# Reshaping a Minibinder Against a GNAT Acetyltransferase: Worked Problems

The target is a GNAT-family acetyltransferase from Clostridiaceae.

Target sequence: MENIEFKKFSEFQRGIMFELLKDAYSFESRYEKTWITQWKEEDDFFYDNLHIADECGFVTTLNDIPIGFICWDPRSMPEYIEVCHNCIATEYKGNKFGKMQLQEAVKRLVNKNVKKLIVTTDERLVPAQKNYESVGFKFVQKRENGWNEEYAGKLMDYEMYCNKENSNS

Starting binder, 80 residues: MSSFFGFANDSYFRRVRANIHAFFASPPSSEEDLRRMLRYVEDFLRKAAWPRSHGVPYSPFQEETLRLAFELREELRRRL

The predicted pose of the binder on its target:
């Protein structure tokens, strides 16, 4: 039986974000080479400030095993909230867990009285692009990637306007 | 990526500080570039206020960077 839960960062120990990011990006070692220092600092920031971490993201578990996490930046409310990290551990990719994680985050975020959600990914991360599109994000633009274009391609910006649940109009 | 974690990340603050120093060393002459720098500095200062309001302490290096950003904002407003 699959038991999927979305738990607070405070239920886990320091290092959970760092380890999940390392694992999720292990298919291309240059991601770790580019970002490992930032990932450690980001994990330290959340674990130094668990009230922010618990307000701004969650860890996804399958049968109490952490399999991914997502977080967001609310500082530009009411104009927008930006999805920051959104990853699933390698072993659990390709099983709709990434879409389930994103759907839960979107559900929480559209209820926060914000005009839109935004997210940036890159050309290489095609599964992420498809997941954002599948939950209602619309492509905005490609732009120059000043960090890792050599292996990741251009940056891709998406947005989703948070109208009433009947946003078919 | 997202600037949300910029306050967990000294490289982000070093980049902001370098951009501020570059402005003071060689200010751009075009109004468009000055307005772009003003938006950059105002966005940085607004987003920096949020972690402070949530109890996040800033290091002396980060506090100095914030003071420089404030000074740059005032200078840009004076020019524009």
């Amino acid at each position: 039986m699959e038991n999927i839960e979305f738990k607070k960062f405070s239920e886990f120990q320091r290092g959970i974000m760092f380890e999940l990011l390392k694992d999720a990006y292990s298919f291309e070692s240059r991601y770790e080479k580019t970002w490992i220092t930032q990932w450690k600092e980001e994990d330290d920031f959340f674990y130094d400030n668990l009230h922010i971490a618990d307000e701004c993201g969650f860890v996804t578990t399958l049968n109490d095993i952490p399999i991914g996490f997502i977080c967001w930046d609310p500082r530009s409310m009411p104009e927008y909230i930006e999805v920051c990290h959104n990853c699933i551990a390698t072993e659990y990719k390709g099983n709709k867990f990434g879409k389930m994680q994103l759907q839960e985050a979107v559900k929480r975020l559209v209820n926060k009285n914000v005009k839109k959600l935004i997210v940036t990914t890159d050309e290489r991360l095609v599964p992420a692009q498809k997941n954002y599109e599948s939950v209602g994000f619309k492509f905005v633009q490609k732009r120059e990637n000043g960090w890792n274009e050599e292996y990741a391609g251009k940056l891709m910006d998406y947005e989703m306007y948070c109208n009433k649940e009947n946003s078919n109009s | 990526m997202s600037s949300f974690f910029g306050f967990a990340n000294d490289s982000y603050f070093r980049r902001v500080r370098a951009n501020i120093h570059a402005f003071f060393a060689s200010p751009p002459s075009s109004e468009e570039d000055l307005r772009r720098m003003l938006r950059y500095v105002e966005d940085f200062l607004r987003k920096a206020a949020w972690p402070r309001s949530h109890g996040v302490p800033y290091s002396p290096f980060q506090e100095e960077t914030l003071r420089l950003a404030f000074e740059l904002r005032e200078e840009l407003r004076r020019r524009l």

Every structure and every effect on binding described here is computed from models, and none has been tested in the laboratory.

## 1. Positions 2, 4 and 9

Problem: Does the mutant with histidine in place of Ser2, tyrosine in place of Phe4 and aspartate in place of Asn9, all in the binder's N-terminal loop, lose affinity for the target?

Solution: Yes, affinity is predicted to be lost, and the starting design remains the best design so far. There, Phe4 lies against a broad patch of the target that includes Phe46, Cys56, Trp72 and Pro74, while Ser2 touches the target's Cys84 and Asn9 sits against its Glu41. The mutant has no reliably modeled placement, so its new contacts cannot be read. One plausible factor is charge, since aspartate at position 9 would bring a negative group towards the negative Glu41. The three substitutions are not separated.

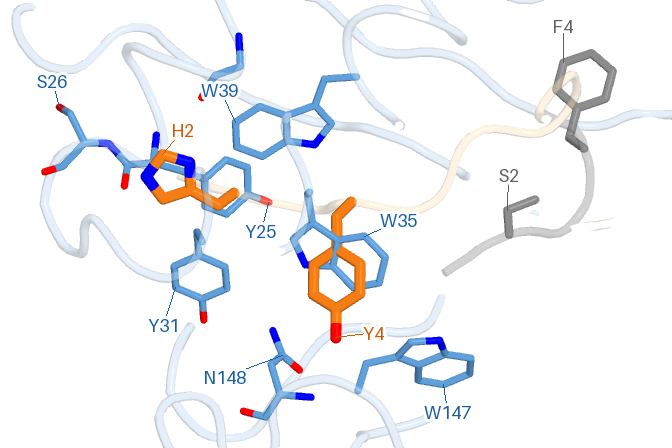
Close-up of tyrosine in place of Phe4 and histidine in place of Ser2, laid onto the earlier design's pose, with old side chains in gray, new ones in orange and target residues, among them Trp35 and Trp147, in blue. Each close-up shows one of several predicted models, with close polar atoms joined by dashes; the discussion ignores those that don't recur across predictions.

## 2. Positions 10 and 50

Problem: Hypothetically, would glutamate in place of Asp10, in the first helix, together with valine in place of Trp50, in the second, make this binder worse at binding the target or better?

Solution: Much worse, by prediction, so the best design so far is unchanged. Its Trp50 covers the target's Ile52, Pro74 and Arg75, whereas Asp10 only grazes Glu41. The model does not settle on a position for this mutant, which leaves the replacement contacts unknown. The loss may come largely from size, because valine is far smaller than tryptophan and has no aromatic ring. Asp10 keeps its charge in the exchange, but its share of the effect is not measured separately.

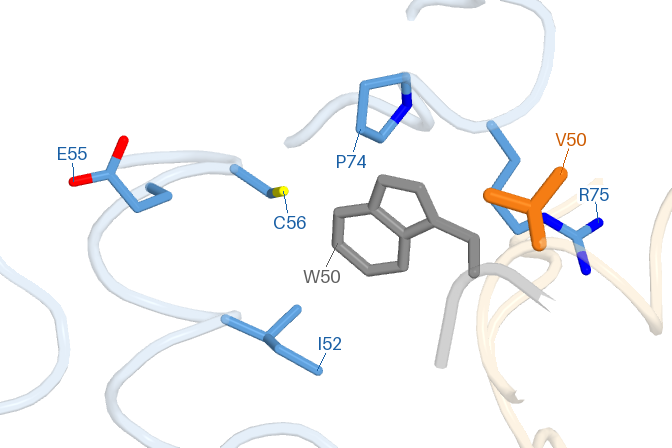
Close-up of valine in place of Trp50, with the target's Ile52, Pro74 and Arg75 among the residues drawn.

## 3. Positions 7, 11 and 56

Problem: I wonder if you could help me understand the effect of lysine in place of Phe7, aspartate in place of Ser11 and leucine in place of Val56 on how well the binder recognises the target. Phe7 and Val56 are in loops, and Ser11 is in the first helix.

Solution: Recognition is predicted to suffer badly, and the mutant is not carried forward. In the best design so far, Phe7 rests on the target's Arg75, Ser11 lightly brushes Gln38, and Val56 packs against Phe45. No trustworthy pose emerges for the mutant. Charge offers a likely reason: lysine would face the like-charged Arg75, and aspartate would sit in the neighbourhood of Glu41. Which substitution matters most remains open.

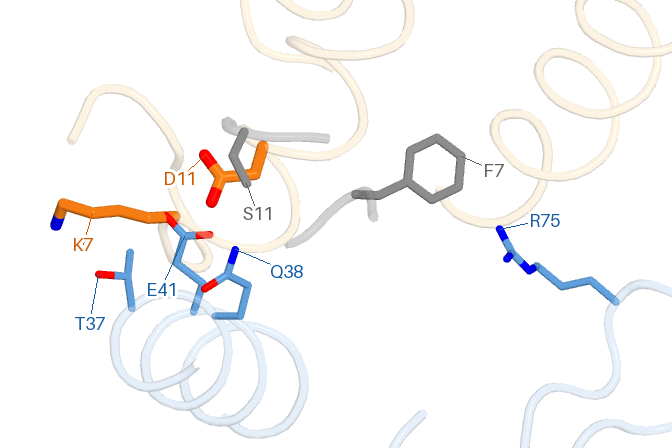
Close-up of lysine in place of Phe7 and aspartate in place of Ser11, laid onto the earlier design's pose, with the target's Gln38, Glu41 and Arg75 among the residues drawn.

## 4. Positions 47 and 50

Problem: Would asparagine in place of Lys47 combined with tyrosine in place of Trp50, both in the second helix, be considered an affinity-maturing change?

Solution: No, it is expected to erode affinity severely, and the best design so far stands. Lys47 packs on the target's Arg75 and also hydrogen-bonds to it through its backbone, next to Trp50 on Ile52, Pro74 and Arg75. Once more the mutant's pose is too uncertain to show what replaces these contacts. Tyrosine is aromatic but smaller and more polar than tryptophan, which may suit this largely nonpolar spot less well. The simultaneous loss of Lys47 prevents a firm assignment.

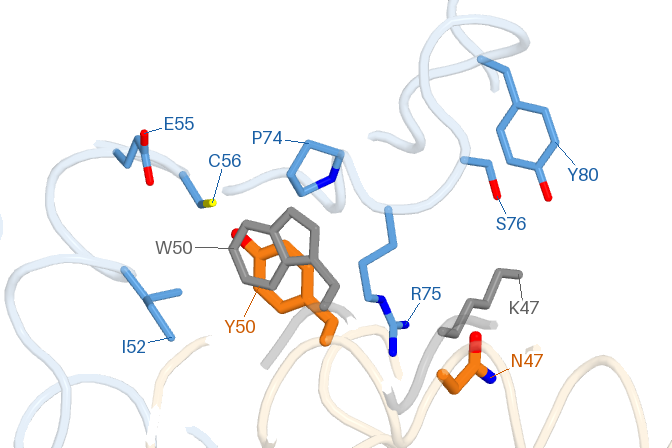
Close-up of tyrosine in place of Trp50 and asparagine in place of Lys47, with the target's Ile52, Pro74 and Arg75 among the residues drawn.

## 5. Positions 11 and 51

Problem: Does the mutant with arginine in place of Ser11, in the first helix, and leucine in place of Pro51, in the second, lose affinity for the target?

Solution: No, it is predicted to gain affinity, and by a large margin. It becomes the best design so far, and both substitutions are carried forward. Ser11 merely brushes the target's Gln38, while Arg11 forms a salt bridge with Glu41. Pro51 barely meets Arg75, while Leu51 packs on it. The pairing of opposite charges at position 11 is a natural candidate for the gain, though the added leucine contact may contribute as well, and the two are not tested apart.

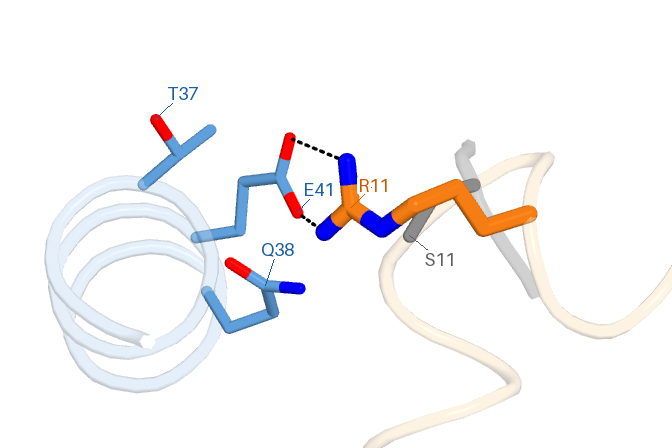
Close-up of arginine in place of Ser11, with the target's Thr37, Gln38 and Glu41.

## 6. Positions 7 and 58

Problem: Hypothetically, would tryptophan in place of Phe7 and phenylalanine in place of Tyr58, both in loops, make this binder worse at binding the target or better?

Solution: Neither better nor worse, according to the prediction, so the best design so far is kept. Trp7 rests on the target's Arg75 just as Phe7 does, one large aromatic ring standing in for another. Position 58 has no lasting contact with the target before or after. Elsewhere, the backbone hydrogen bond from Ser3 to Arg75 and the packing of Leu51 on Arg75 disappear. Why these losses carry no visible cost is not clear from the contacts.

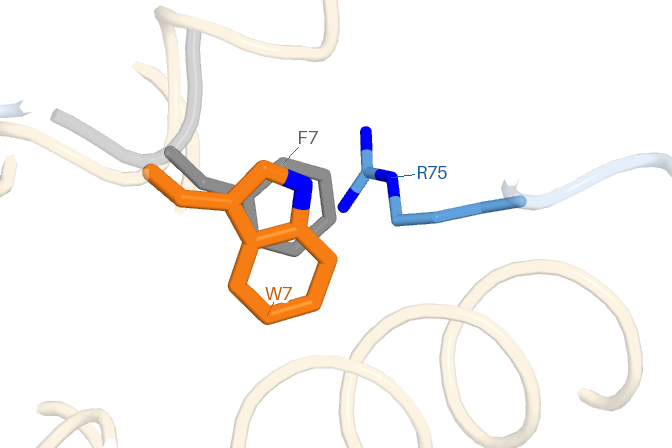
Close-up of tryptophan in place of Phe7, with the target's Arg75.

## 7. Positions 8 and 51

Problem: I wonder if you could help me understand the effect of arginine in place of Ala8, in the N-terminal loop, and alanine in place of Leu51, in the second helix, on how well the binder recognises the target.

Solution: Recognition is predicted to suffer greatly, and the mutant is dropped. Arg8 still packs on the target's Phe45, as Ala8 does, but Ala51 loses the contact that Leu51 makes with Arg75. Lys47 also gives up its backbone hydrogen bond to Arg75, and Val56 comes away from Phe45. Some contacts appear in exchange, including Phe7 on Phe45. Alanine is probably too short to replace leucine, but the arginine may share the blame.

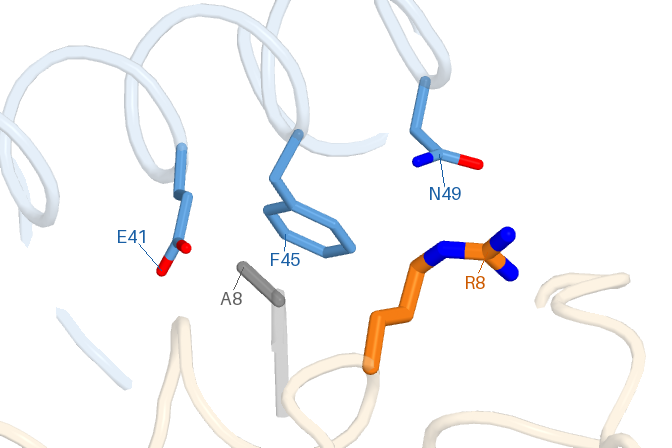
Close-up of arginine in place of Ala8, with the target's Glu41, Phe45 and Asn49.

## 8. Positions 4, 5 and 16

Problem: Would serine in place of Phe4 and aspartate in place of Phe5, in the N-terminal loop, plus alanine in place of Val16, in the first helix, be considered an affinity-maturing change?

Solution: No, it is predicted to erode affinity, and the best design so far holds. Phe4 covers target residues including Phe46, Cys56 and Trp72, and Ser4 keeps none of them steadily. Phe5 packs among Met17, Phe45, Phe46 and Cys71, while Asp5 only skims Glu42. Val16 has no steady contact to lose. The binder shifts, and new contacts from Gly6 and Phe7 do not appear to compensate. Small or charged polar groups probably make poor substitutes for two aromatic rings here.

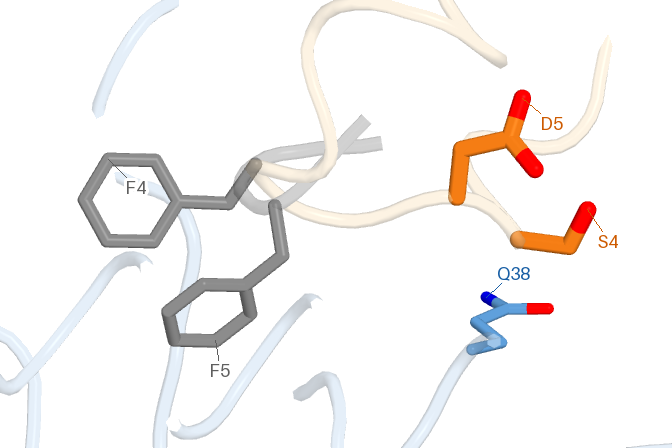
Close-up of serine in place of Phe4 and aspartate in place of Phe5, with the old binder laid onto the new pose and the target's Gln38 drawn.

## 9. Positions 4 and 51

Problem: Does the mutant with alanine in place of Phe4, in the N-terminal loop, and arginine in place of Leu51, in the second helix, lose affinity for the target?

Solution: Yes, a great deal of affinity is predicted to be lost, and neither substitution is kept. Ala4 only grazes the target's Glu82, where Phe4 spreads over several residues, and Arg51 no longer holds the Arg75 contact made by Leu51. The pose moves, bringing the binder's Asp43 into hydrogen bonds with the target's Ser76 and Tyr80. Two things may outweigh that gain: the missing bulk at position 4 and a positive charge at position 51 near the positive Arg75. Their shares cannot be divided.

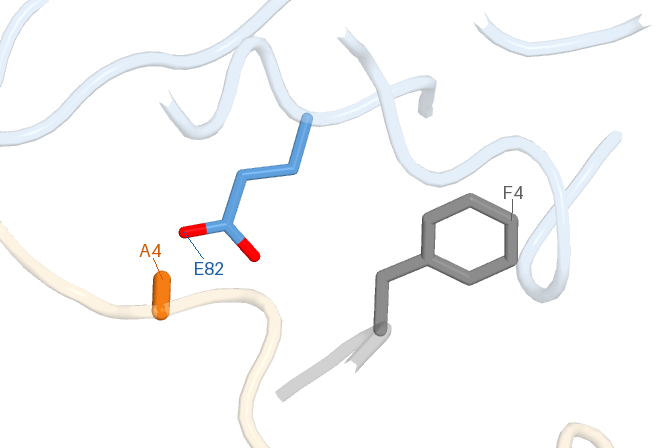
Close-up of alanine in place of Phe4, with the old binder laid onto the new pose and the target's Glu82 drawn.

## 10. Positions 5 and 11

Problem: Hypothetically, would serine in place of Phe5, in the N-terminal loop, and alanine in place of Arg11, in the first helix, make this binder worse at binding the target or better?

Solution: Worse, by prediction, so the best design so far stays in place. Ser5 has only slight contact with Asp73, Glu82 and Cys84 of the target, a thin replacement for the packing of Phe5. Ala11 has no charge, so the salt bridge to Glu41 is gone. The binder shifts, and Phe7 gains contacts with Phe45 and Phe46 while Phe4 gives up Phe46 and Cys56. Losing an aromatic ring and a charge pair together plausibly explains the decline, without ranking the two.

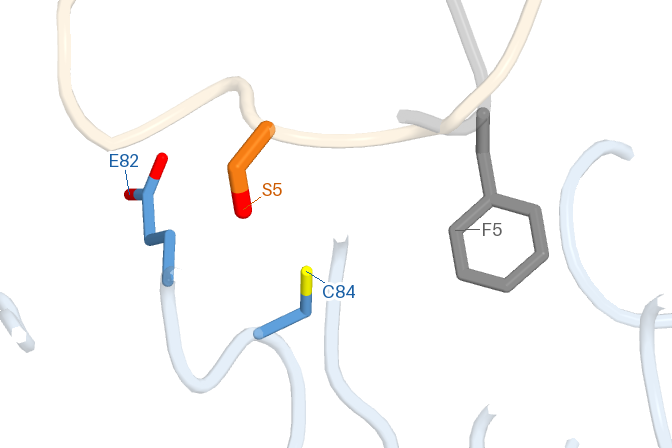
Close-up of serine in place of Phe5, with the old binder laid onto the new pose and the target's Glu82 and Cys84 drawn.

## 11. Positions 2, 4 and 47

Problem: I wonder if you could help me understand the effect of glutamate in place of Ser2 and tryptophan in place of Phe4, in the N-terminal loop, with proline in place of Lys47, in the second helix, on how well the binder recognises the target.

Solution: Recognition is predicted to suffer heavily, and the mutant is rejected. Trp4 keeps most of the contacts of Phe4 and adds the target's Phe45 and Ile52, so lost packing at this position does not explain the result. Glu2 has no steady contact. Pro47 still packs on Arg75 but loses both Lys47's backbone hydrogen bond there and its hydrogen bond to Tyr80. Proline's nonpolar side chain cannot replace the latter, which makes position 47 a suspect, not a proven cause.

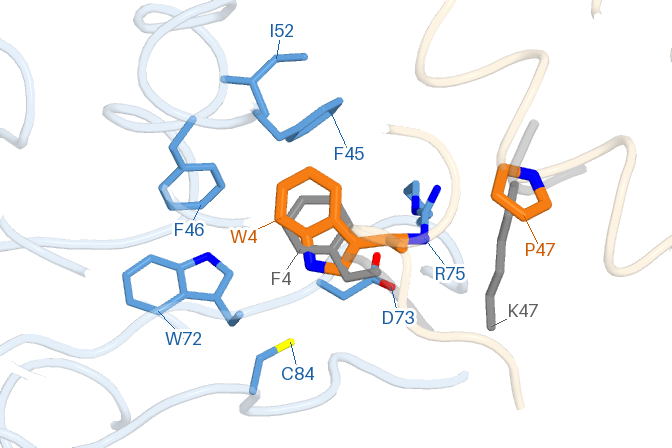
Close-up of tryptophan in place of Phe4 and proline in place of Lys47, with the target's Phe45, Ile52, Trp72 and Arg75 among the residues drawn.

## 12. Positions 11, 46 and 47

Problem: Would lysine in place of Arg11, in the first helix, with tyrosine in place of Arg46 and arginine in place of Lys47, in the second, be considered an affinity-maturing change?

Solution: No, it is predicted to erode affinity strongly, and the best design so far remains. Lys11 keeps the positive charge but not the salt bridge with the target's Glu41. Tyr46 actually gains, packing on Arg75 and hydrogen-bonding to the backbone of Met77. Arg47 retains its packing on Arg75 and a hydrogen bond to Tyr80, but its charge now lies close to that of Arg75. The lost charge pair and this new repulsion are reasonable explanations, though not separable ones.

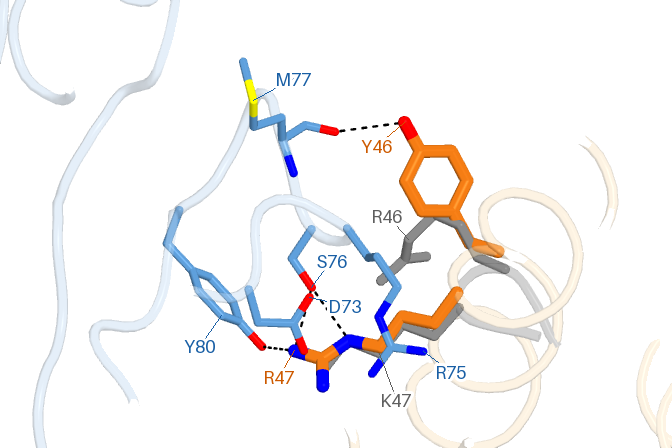
Close-up of arginine in place of Lys47 and tyrosine in place of Arg46, with the target's Arg75, Met77 and Tyr80 among the residues drawn.

## 13. Positions 8 and 51

Problem: Does the mutant with valine in place of Ala8, in the N-terminal loop, and glutamine in place of Leu51, in the second helix, lose affinity for the target?

Solution: Yes, affinity is predicted to be lost, and neither substitution goes forward. Val8 packs on the target's Phe45 much as Ala8 does. Gln51, however, has only faint contact with Phe45 and Arg75, where Leu51 packs firmly on Arg75. Lys47 also loses its backbone hydrogen bond to Arg75 and ends up with its charge close by, despite a new hydrogen bond from the binder's Asp43 to Ser76. Glutamine's polarity may suit this packing position poorly, but valine's part is not excluded.

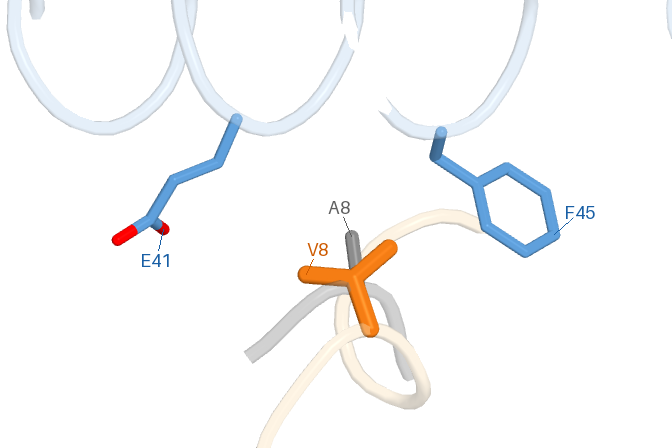
Close-up of valine in place of Ala8, with the target's Glu41 and Phe45.

## 14. Positions 7, 9 and 53

Problem: Hypothetically, would tryptophan in place of Phe7 and serine in place of Asn9, in the N-terminal loop, along with alanine in place of Ser53, in the second helix, make this binder worse at binding the target or better?

Solution: Better, by prediction. This mutant becomes the best design so far, and all three substitutions are carried forward. Phe7 touches only the target's Arg75, but Trp7 now reaches Phe45, Phe46, Ile52 and Asp73 as well. Ser9 keeps the hydrogen bond and packing that Asn9 makes with Glu41, and position 53 has no steady contact either way. The pose shifts, Arg11 adds packing on Thr37 and Glu41, and Leu51 reaches Phe45. Phe4 loses Phe46 and Cys56. The large aromatic surface of Trp7 probably helps in this pose, but the same substitution brings no gain in trial 6, so it cannot take sole credit.

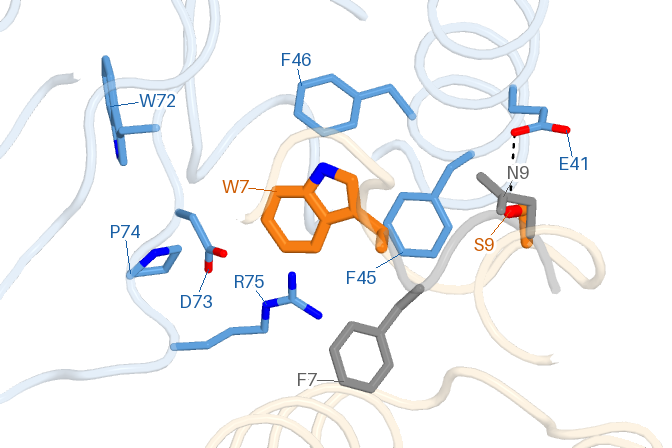
Close-up of tryptophan in place of Phe7 and serine in place of Asn9, with the target's Glu41, Phe45, Phe46 and Arg75 among the residues drawn.

## 15. Positions 2 and 15

Problem: I wonder if you could help me understand the effect of phenylalanine in place of Ser2, in the N-terminal loop, and valine in place of Arg15, in the first helix, on how well the binder recognises the target.

Solution: Recognition is predicted to look essentially the same, so the best design so far is retained. Ser2 barely meets the target's Trp147, and Phe2 finds no lasting contact at all. Position 15 has none before or after. With so little interaction at either site, a flat result is unsurprising.

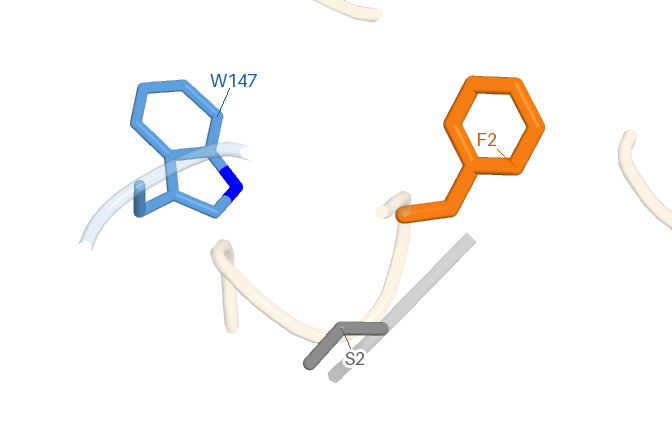
Close-up of phenylalanine in place of Ser2, with the target's Trp147.

## The final design

The best design overall is the mutant from trial 14, predicted to bind far better than the starting design. It carries Trp7, Ser9, Arg11, Leu51 and Ala53.

Final sequence: MSSFFGWASDRYFRRVRANIHAFFASPPSSEEDLRRMLRYVEDFLRKAAWLRAHGVPYSPFQEETLRLAFELREELRRRL

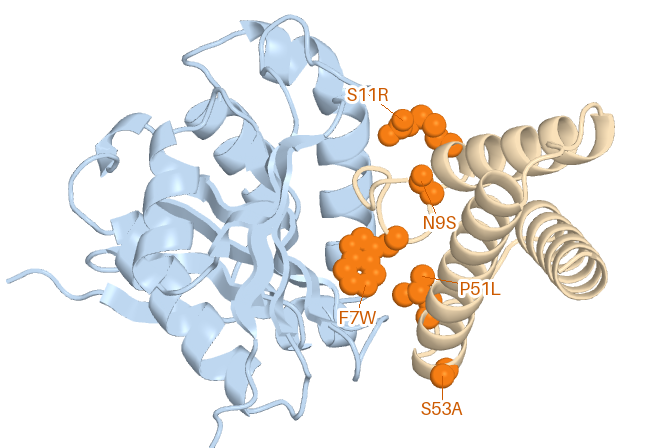
The whole final complex, with the target in pale blue, the binder in pale orange and the side chains that differ from the start shown as orange spheres.

## What this target wants from a binder

The predictions favor aromatic side chains in the N-terminal loop. Phe4, Phe5 and Trp7 serve a largely nonpolar surface, where Phe45 and Phe46 of the target are prominent. Small or polar replacements at positions 4 and 5 appear only in weakened mutants. Tryptophan at position 4 also appears in one, despite good packing, so size alone is no guarantee. Position 7 accepts tryptophan, with a benefit that seems to depend on the pose.

Beside this patch, the target's Glu41 favors a positive partner. Arg11 supplies it, whereas aspartate, alanine and lysine at that position all accompany losses. Serine at position 9 keeps a hydrogen bond to the same glutamate.

On the second helix, Trp50 covers Ile52, Pro74 and Arg75 of the target, and both valine and tyrosine there coincide with large predicted losses. Leu51 suits a nonpolar role beside Arg75, and alanine, arginine and glutamine all do worse in combination. Lys47 is best left alone: in the final model it pairs with Asp73, and asparagine, proline and arginine each occur in much weaker mutants.

What to avoid, then, is extra positive charge crowding Arg75, negative charge near Glu41, and trimming the aromatic contacts. Positions 2, 15 and 58 offer little leverage in the changes that leave binding flat. Because nearly every mutant combines several substitutions, these are preferences to test one at a time, not settled rules.